Scientist: The target is a thioesterase domain-containing protein from Pseudomonadota, possibly just one domain of it.

Target sequence: MNKQSTAKPFTWPLRVYYEDTDAQGLVYYANYFKFMERARTEWLRSLGVEQDVLLYEQRRLFVVIKTSCEFLVPAKFNDEIVATAALSDLSRATFAMEQNIFRNNLDGELLCRGTTKAAFLNADTLRPIRVPADLFEDSKS

Starting minibinder: SYEDADDLAAQILLELSPNGKTITVTFKLDDDASEEERRRALFNFDELAYELVAENQPKLRWS

Modelled complex:
Amino acid sequence: MNKQSTAKPFTWPLRVYYEDTDAQGLVYYANYFKFMERARTEWLRSLGVEQDVLLYEQRRLFVVIKTSCEFLVPAKFNDEIVATAALSDLSRATFAMEQNIFRNNLDGELLCRGTTKAAFLNADTLRPIRVPADLFEDSKS
Amino acid sequence: SYEDADDLAAQILLELSPNGKTITVTFKLDDDASEEERRRALFNFDELAYELVAENQPKLRWS
Repeated sequence: MNKQSTAKPFTWPLRVYYEDTDAQGLVYYANYFKFMERARTEWLRSLGVEQDVLLYEQRRLFVVIKTSCEFLVPAKFNDEIVATAALSDLSRATFAMEQNIFRNNLDGELLCRGTTKAAFLNADTLRPIRVPADLFEDSKS
Repeated sequence: SYEDADDLAAQILLELSPNGKTITVTFKLDDDASEEERRRALFNFDELAYELVAENQPKLRWS
């Protein structure tokens, strides 16, 4: 069977704690960006990219240069949610991701719809550098 | 204007959609910023974006 879209997005499960929420028990909008950041970090880790090694040993880093979130339905205290990360574009020195947040799992209620664009930089000069194609392929081993 | 000079030096721009449901945060490379400021802003984009969104949260609407 040949599925039209066989790759599922990377997922990172989270629980909403009181520290994430306002007095009404709803997640602060800013914290959705933290949830998306965690998903990107763990997505890179799943590909074999350890960002501390990349930065401190290799003097390279990915930095976010644009992110957006459309807030559809609030997450609330004690929700289980899933933050996603799916590569949507790969250019010479940048990549873009679609990042969504769902209640419970990928079949659950869509809470937020977002995007992220990141650049690959020399950490000392801050100039864009080529994203190595094998960086994403190393996770296949 | 003088007030705009600080905004032009800002490393991060927050935009709120007209319906109030979408926040977009963009890194703006400022040629006048020091190398240390640029490095700190780039390394800490998510934290800086968080702080900026948090400062503006009362203006956001869910529906």

All structures and changes in binding here are predictions, not measurements.

What would you expect valine in place of the binder's Lys21, with arginine in place of Tyr50, to do to binding? Lys21 makes a backbone hydrogen bond with target Phe71, and Tyr50 rests against target Ala30 and Lys34.

Colleague: Probably weaken it. No reliable complex emerges. Arginine may be unwelcome beside the positive Lys34, but the two replacements can't be separated.

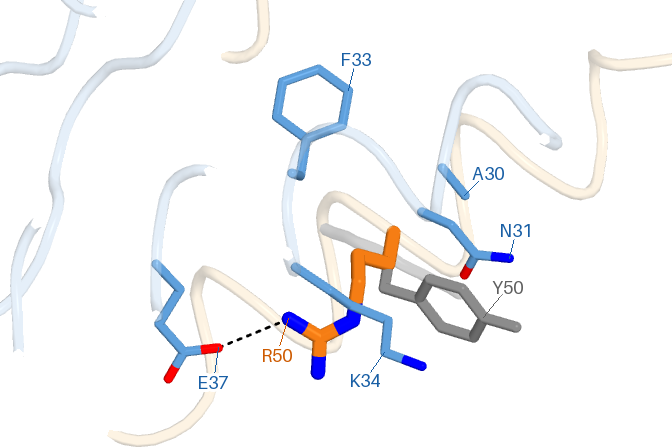
Arginine in place of Tyr50 near target Ala30, Lys34 and Glu37, with the old side chain gray, the new one orange and target residues blue. In every panel, a dashed line is a polar contact in that particular model; the text follows the consensus of the predictions, so the two can differ.

Scientist: I'm tempted to drop the mutant with glutamate in place of Val25 and arginine in place of Phe27. Those strand residues pair with the backbone of target Thr67 and Ile65, and Phe27 also leans on Ile65. Would I miss a better binder?

Colleague: No, predicted binding falls sharply, with no dependable pose. Two charges replacing hydrophobic side chains may unsettle the strand that pairs with the target.

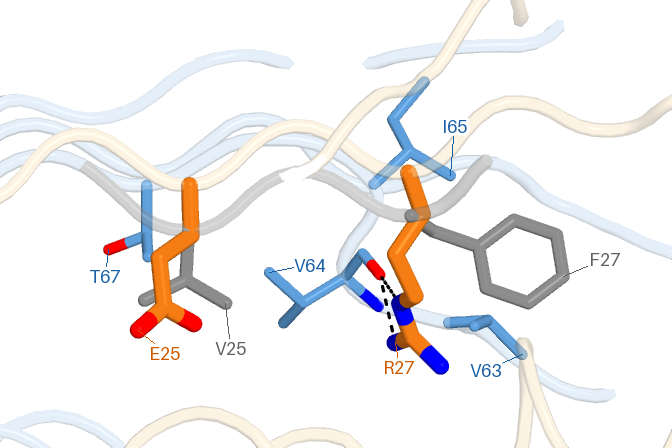
Glutamate in place of Val25 and arginine in place of Phe27, by target Ile65 and Thr67.

Scientist: Take leucine in place of Phe45, which sits on the binder's second helix against target Val64, Ile65 and Thr67. Which binds more tightly, mutant or baseline?

Colleague: The baseline, by prediction. The mutant's placement is uncertain. Leucine is still hydrophobic, so the ring's size and flat face probably matter.

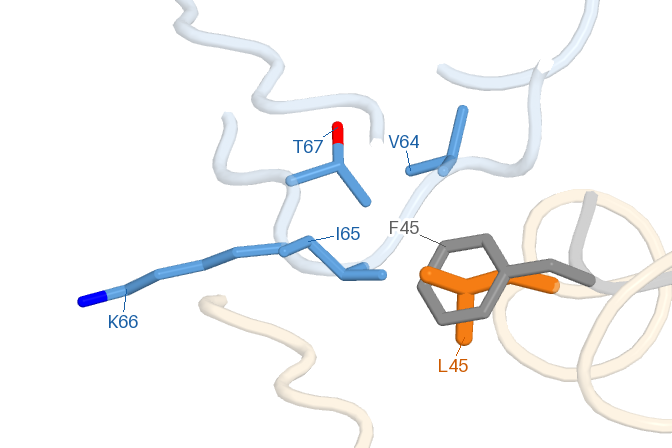
Leucine in place of Phe45, beside target Val64, Ile65 and Thr67.

Scientist: Is binding diminished with proline in place of that same Phe45 and phenylalanine in place of Arg39, which grazes target Ala123 and Leu126?

Colleague: Yes, predicted binding drops, and no convincing complex forms. Proline removes the ring and could kink the helix, though the other replacement may contribute.

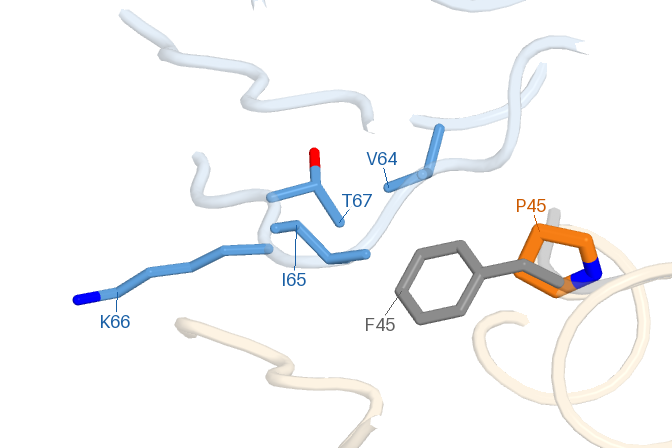
Proline in place of Phe45, near target Val64, Ile65 and Thr67.

Scientist: Do tyrosine in place of Lys21 and methionine in place of Leu60 make the association less stable? These loop residues meet target Phe71 and Tyr29, respectively.

Colleague: Yes, it is computed to be less stable. Without a trustworthy pose, the contacts can't say why.

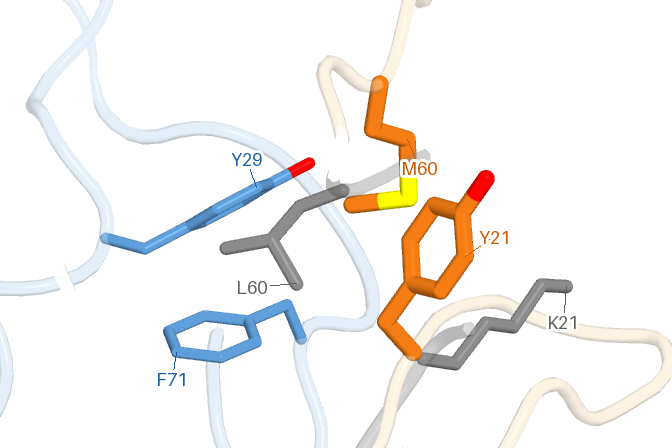
Tyrosine in place of Lys21 and methionine in place of Leu60, with target Phe71 and Tyr29.

Scientist: What would you expect from phenylalanine in place of Lys21, again at target Phe71, plus histidine in place of Phe43, a helix residue touching target Leu61?

Colleague: Probably weaker binding, and the pose is unresolved. Histidine may be too polar a partner for leucine, but neither replacement appears alone.

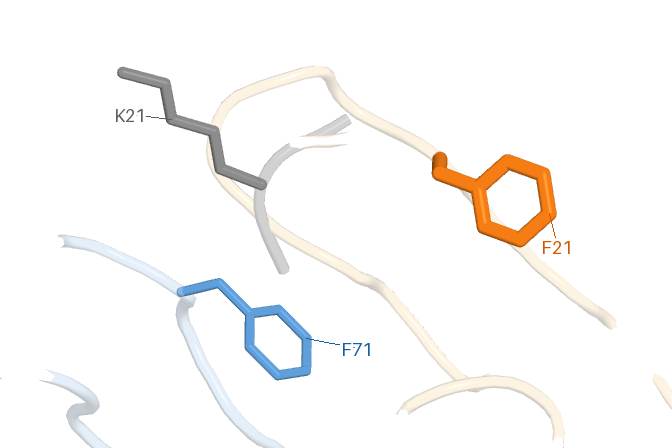
Phenylalanine in place of Lys21 near target Phe71, with the mutant overlaid on the earlier pose.

Scientist: Would skipping tyrosine in place of Phe43, with arginine in place of Gln57, cost me a better binder? Phe43 meets target Leu61, while Gln57 touches target Tyr28 and Tyr29 and hydrogen-bonds to the latter's backbone.

Colleague: No, predicted binding declines, with no clear docking. The longer, charged arginine might not reproduce glutamine's bond, or the added hydroxyl might not suit Leu61.

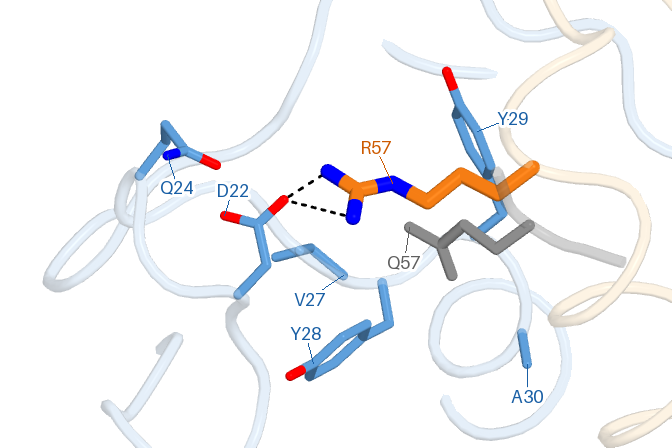
Arginine in place of Gln57, near target Tyr28 and Tyr29.

Scientist: Consider threonine in place of Ile23 and glycine in place of Arg38. Ile23 lies against target Phe33 and Phe71 and pairs with the backbone of target Cys69; Arg38 just brushes target Leu126. Is mutant or baseline tighter?

Colleague: The predictions favor the baseline and can't place the mutant reliably. Threonine offers those rings less hydrophobic surface, and glycine may loosen the helix.

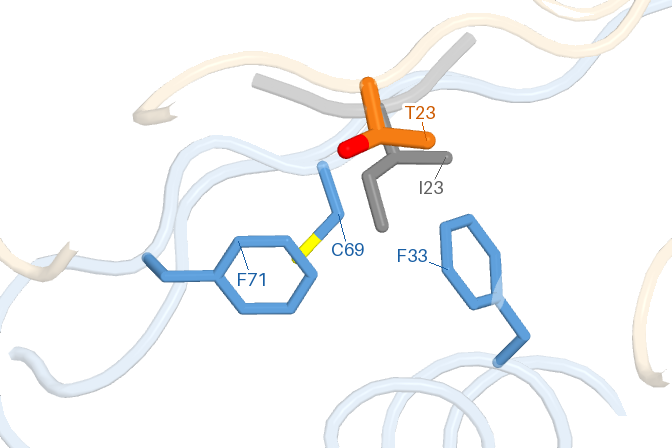
Threonine in place of Ile23, by target Phe33, Cys69 and Phe71.

Scientist: Does binding suffer with asparagine in place of Thr24, which contacts target Lys66 and Ser68?

Colleague: Yes, it is predicted to weaken, and the pose becomes uncertain. Threonine's branched side chain favors a strand, so asparagine plausibly makes the pairing less secure.

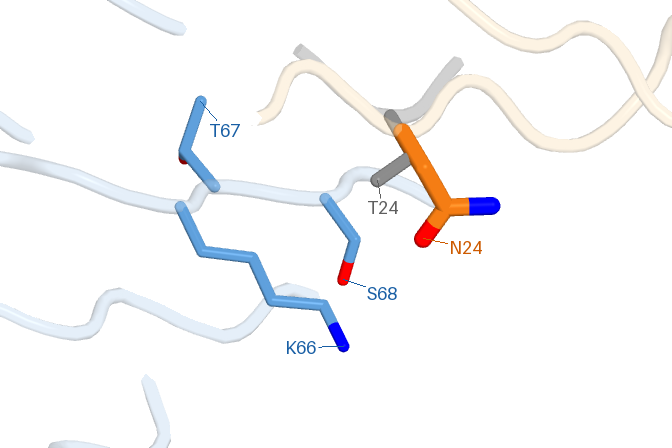
Asparagine in place of Thr24, opposite target Lys66 and Ser68.

Scientist: Does tyrosine in place of Trp62 destabilize the association? That loop residue hydrogen-bonds to target Tyr29 and nestles among it, Tyr32, Phe71, Leu72, Val73 and Pro74.

Colleague: No, the modelled association becomes more stable, and this mutant becomes the baseline. Tyrosine keeps all those neighbors but hydrogen-bonds to Tyr32 instead. Binder Leu60 now reaches target Phe71, and binder Ser63 pairs with Phe71's backbone and touches Leu72, though contacts with target Glu70 and Tyr28 go. The smaller ring seems to let the tail settle closer.

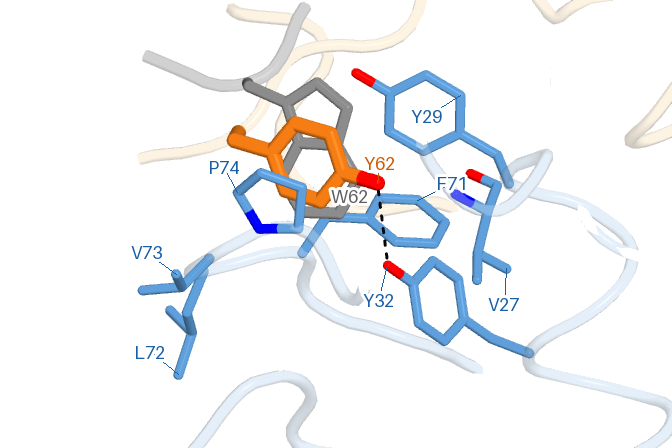
Tyrosine in place of Trp62, among target Tyr29, Tyr32, Phe71 and Pro74.

Scientist: What should proline in place of that Ser63 do, together with isoleucine in place of Leu8, which has no consistent target contact?

Colleague: Probably weaken binding. Neither new residue holds the target, Leu60 loses target Phe71 and its bond to Tyr29, and Tyr62 loses target Tyr32. Proline has no backbone hydrogen to donate, which could explain the tail loosening.

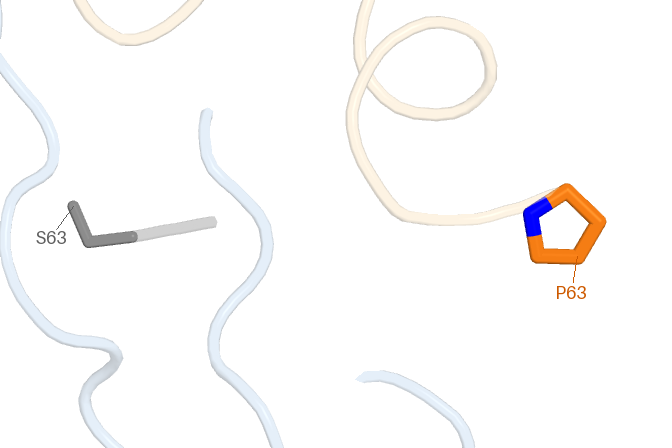
Proline in place of Ser63, with the old binder overlaid on the new pose and no target residue near enough to show.

Scientist: Suppose I drop methionine in place of Thr24 with isoleucine in place of Phe45. Both originals face the target strand, spanning Val64 to Ser68. Am I missing an improvement?

Colleague: No, predicted binding is far weaker. Met24 retains target Lys66 and Ser68, but Ile45 only skims Val64, and binder Thr26 loses Lys66. That again suggests position 45 needs its ring, although methionine may share the blame.

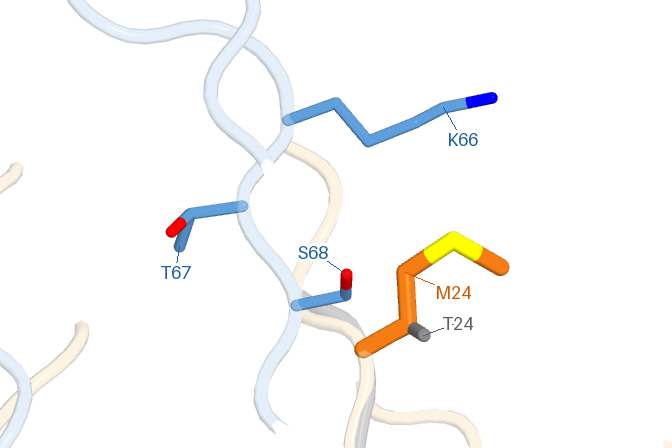
Methionine in place of Thr24, opposite target Lys66 and Ser68.

Scientist: Compare serine in place of Ile23, the residue against target Phe33 and Phe71, with the baseline. Which holds more tightly?

Colleague: The baseline, by a wide predicted margin. The mutant has no credible pose. Serine could still make backbone bonds, so the loss probably reflects missing hydrophobic bulk against those rings.

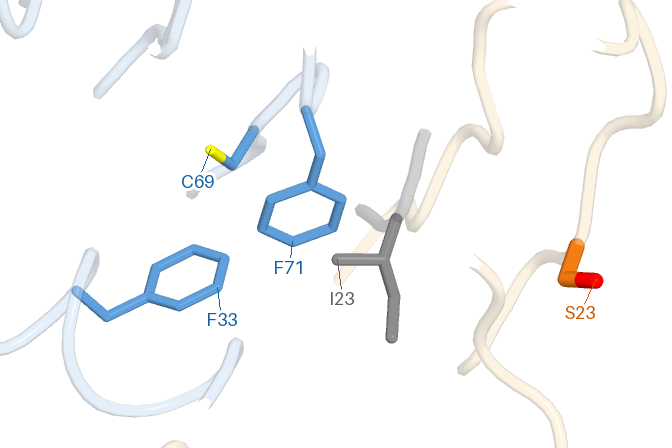
Serine in place of Ile23 near target Phe33 and Phe71, with the mutant overlaid on the earlier pose.

Scientist: Is binding diminished by methionine in place of Gln57 and alanine in place of Leu60? Both touch target Tyr29 and bond to its backbone, and Leu60 also meets target Phe71.

Colleague: Yes, by prediction. Both still touch Tyr29, but the hydrogen bonds vanish, Ala60 misses Phe71, and binder Ser63 lets go too. Methionine lacks glutamine's amide and alanine lacks leucine's reach, so either could loosen this end.

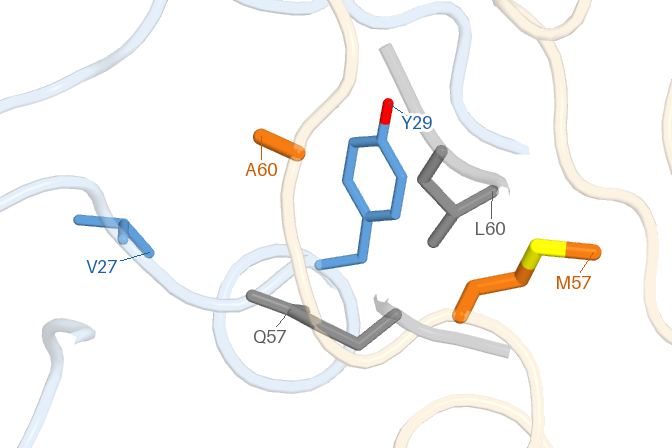
Methionine in place of Gln57 and alanine in place of Leu60 near target Tyr29, with the old binder overlaid on the new pose.

Scientist: Do leucine in place of Ala9 and histidine in place of Lys21 make the association less stable? Ala9, in the first helix, has no regular target contact; Lys21 has its backbone bond to target Phe71.

Colleague: No, predicted stability rises, and both carry into the baseline. His21 keeps that bond and Leu9 stays off the target. Binder Leu42 picks up target Val63 and Leu121, and Gln57 regains target Tyr28, while Ser63 loses target Leu72. The binder may sit slightly differently, but the contacts don't reveal which replacement helps.

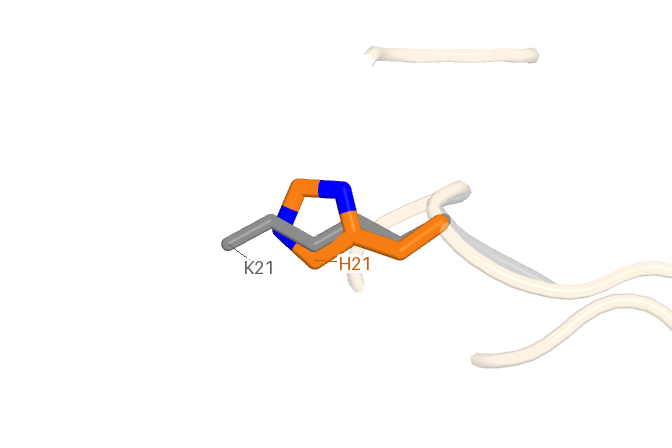
Histidine in place of Lys21, with no target residue near enough to show.

Scientist: What do you expect from alanine in place of that Leu42, plus leucine in place of Arg61, which lightly touches target Tyr29 and Phe71?

Colleague: Probably much weaker binding, with no settled pose. Alanine could leave a gap by target Val63 and Leu121, though the effect of losing Arg61 is unknown.

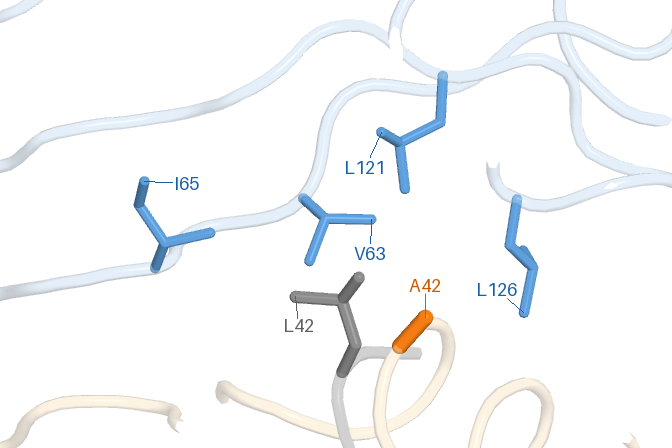
Alanine in place of Leu42, near target Val63, Leu121 and Leu126.

Scientist: Would dropping tyrosine in place of both Thr26 and Asp46 mean missing a better binder? Thr26 touches target Lys66; Asp46 touches target Val64 and forms a salt bridge with target Arg40.

Colleague: No, computed binding falls steeply. Tyr26 still meets Lys66, while Tyr46 lies against target Glu37 and hydrogen-bonds to Arg40. Trading a charge pair for a bulky neutral ring is a plausible cause, though not an isolated one.

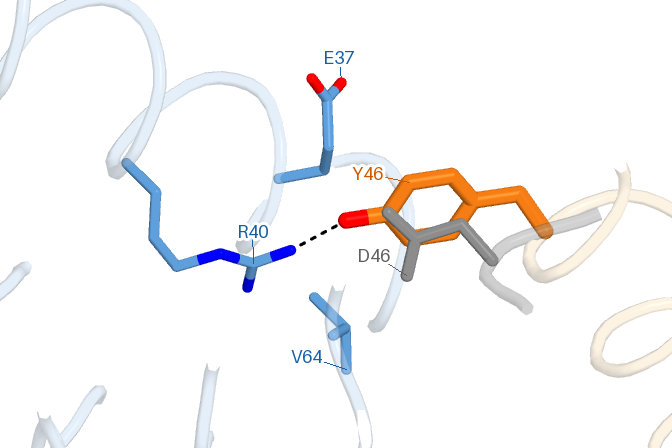
Tyrosine in place of Asp46, by target Glu37, Arg40 and Val64.

Scientist: Take leucine in place of Ile12, on the first strand, and phenylalanine in place of Glu35, on the second helix. Neither original has a lasting target contact. Is mutant or baseline tighter?

Colleague: The mutant is predicted tighter, and becomes the baseline. Leu12 stays clear of the target, but Phe35 settles on target Thr125 and Leu126. Binder Phe43 trades target Leu126 for Ala123, and contacts with target Leu121 and Ala30 lapse. The ring probably extends the hydrophobic interface, although Leu12 might help indirectly.

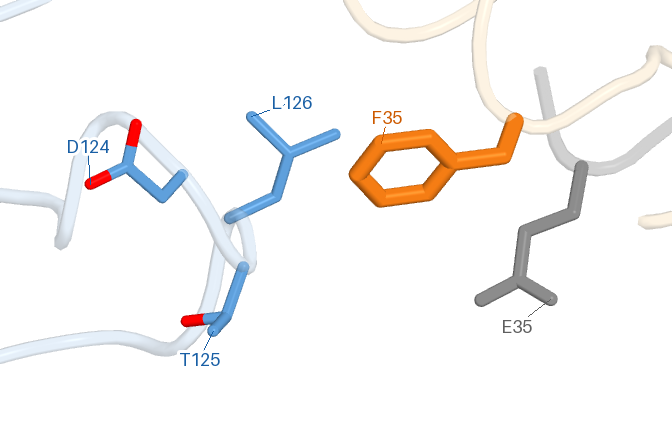
Phenylalanine in place of Glu35, beside target Thr125 and Leu126.

Scientist: Is binding diminished with phenylalanine in place of Ile23, against target Phe33 and Phe71, and methionine in place of Leu42, now against target Leu126?

Colleague: Yes, greatly, in the prediction. Met42 keeps Leu126 and adds target Leu121. Phe23 keeps Phe71 and its backbone bond but loses Phe33, as does binder Tyr50. Position 23 may need the right shape as well as hydrophobicity, though methionine could also be responsible.

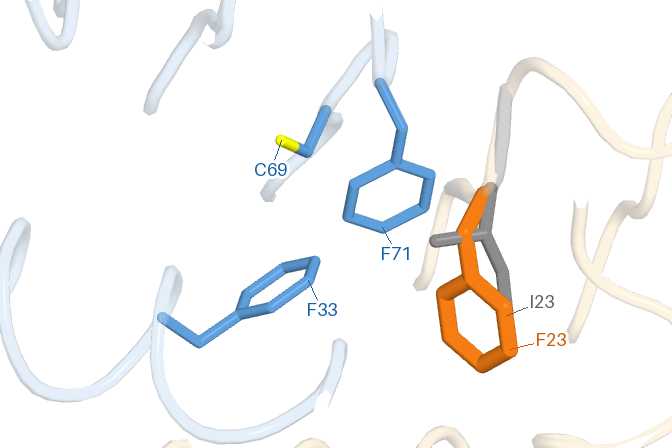
Phenylalanine in place of Ile23, by target Phe33, Cys69 and Phe71.

Scientist: Which design comes out best overall?

Colleague: The one carrying Leu9, Leu12, His21, Phe35 and Tyr62. It is predicted to bind far better than the start, with a confidently modelled interface.

Its sequence: SYEDADDLLAQLLLELSPNGHTITVTFKLDDDASFEERRRALFNFDELAYELVAENQPKLRYS

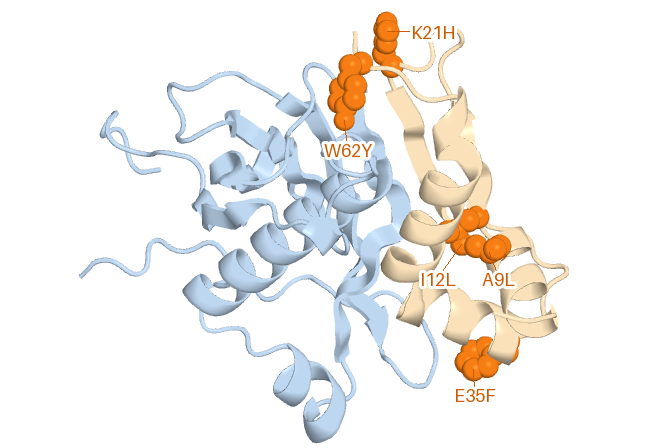
The final complex, with the target pale blue, the binder pale orange and side chains that differ from the start as orange spheres.

Scientist: So what does this target want from a binder?

Colleague: The predictions favor backbone pairing from binder positions 21, 23, 25 and 27 to target Phe71, Cys69, Thr67 and Ile65, with strand-friendly threonine at 24. Single replacements support isoleucine at 23 against the target's Phe33 and Phe71, phenylalanine at 45 over its strand, and tyrosine at 62 beside its Tyr29 and Tyr32.

Paired replacements suggest, less firmly, hydrophobic residues at 35 and 42 around target Leu126, aspartate at 46 for target Arg40, and Gln57, Leu60 and Ser63 to secure the target's Tyr29 and Phe71. They point away from charges at 25 and 27, proline in the second helix or tail, and smaller or more polar side chains at the hydrophobic contacts.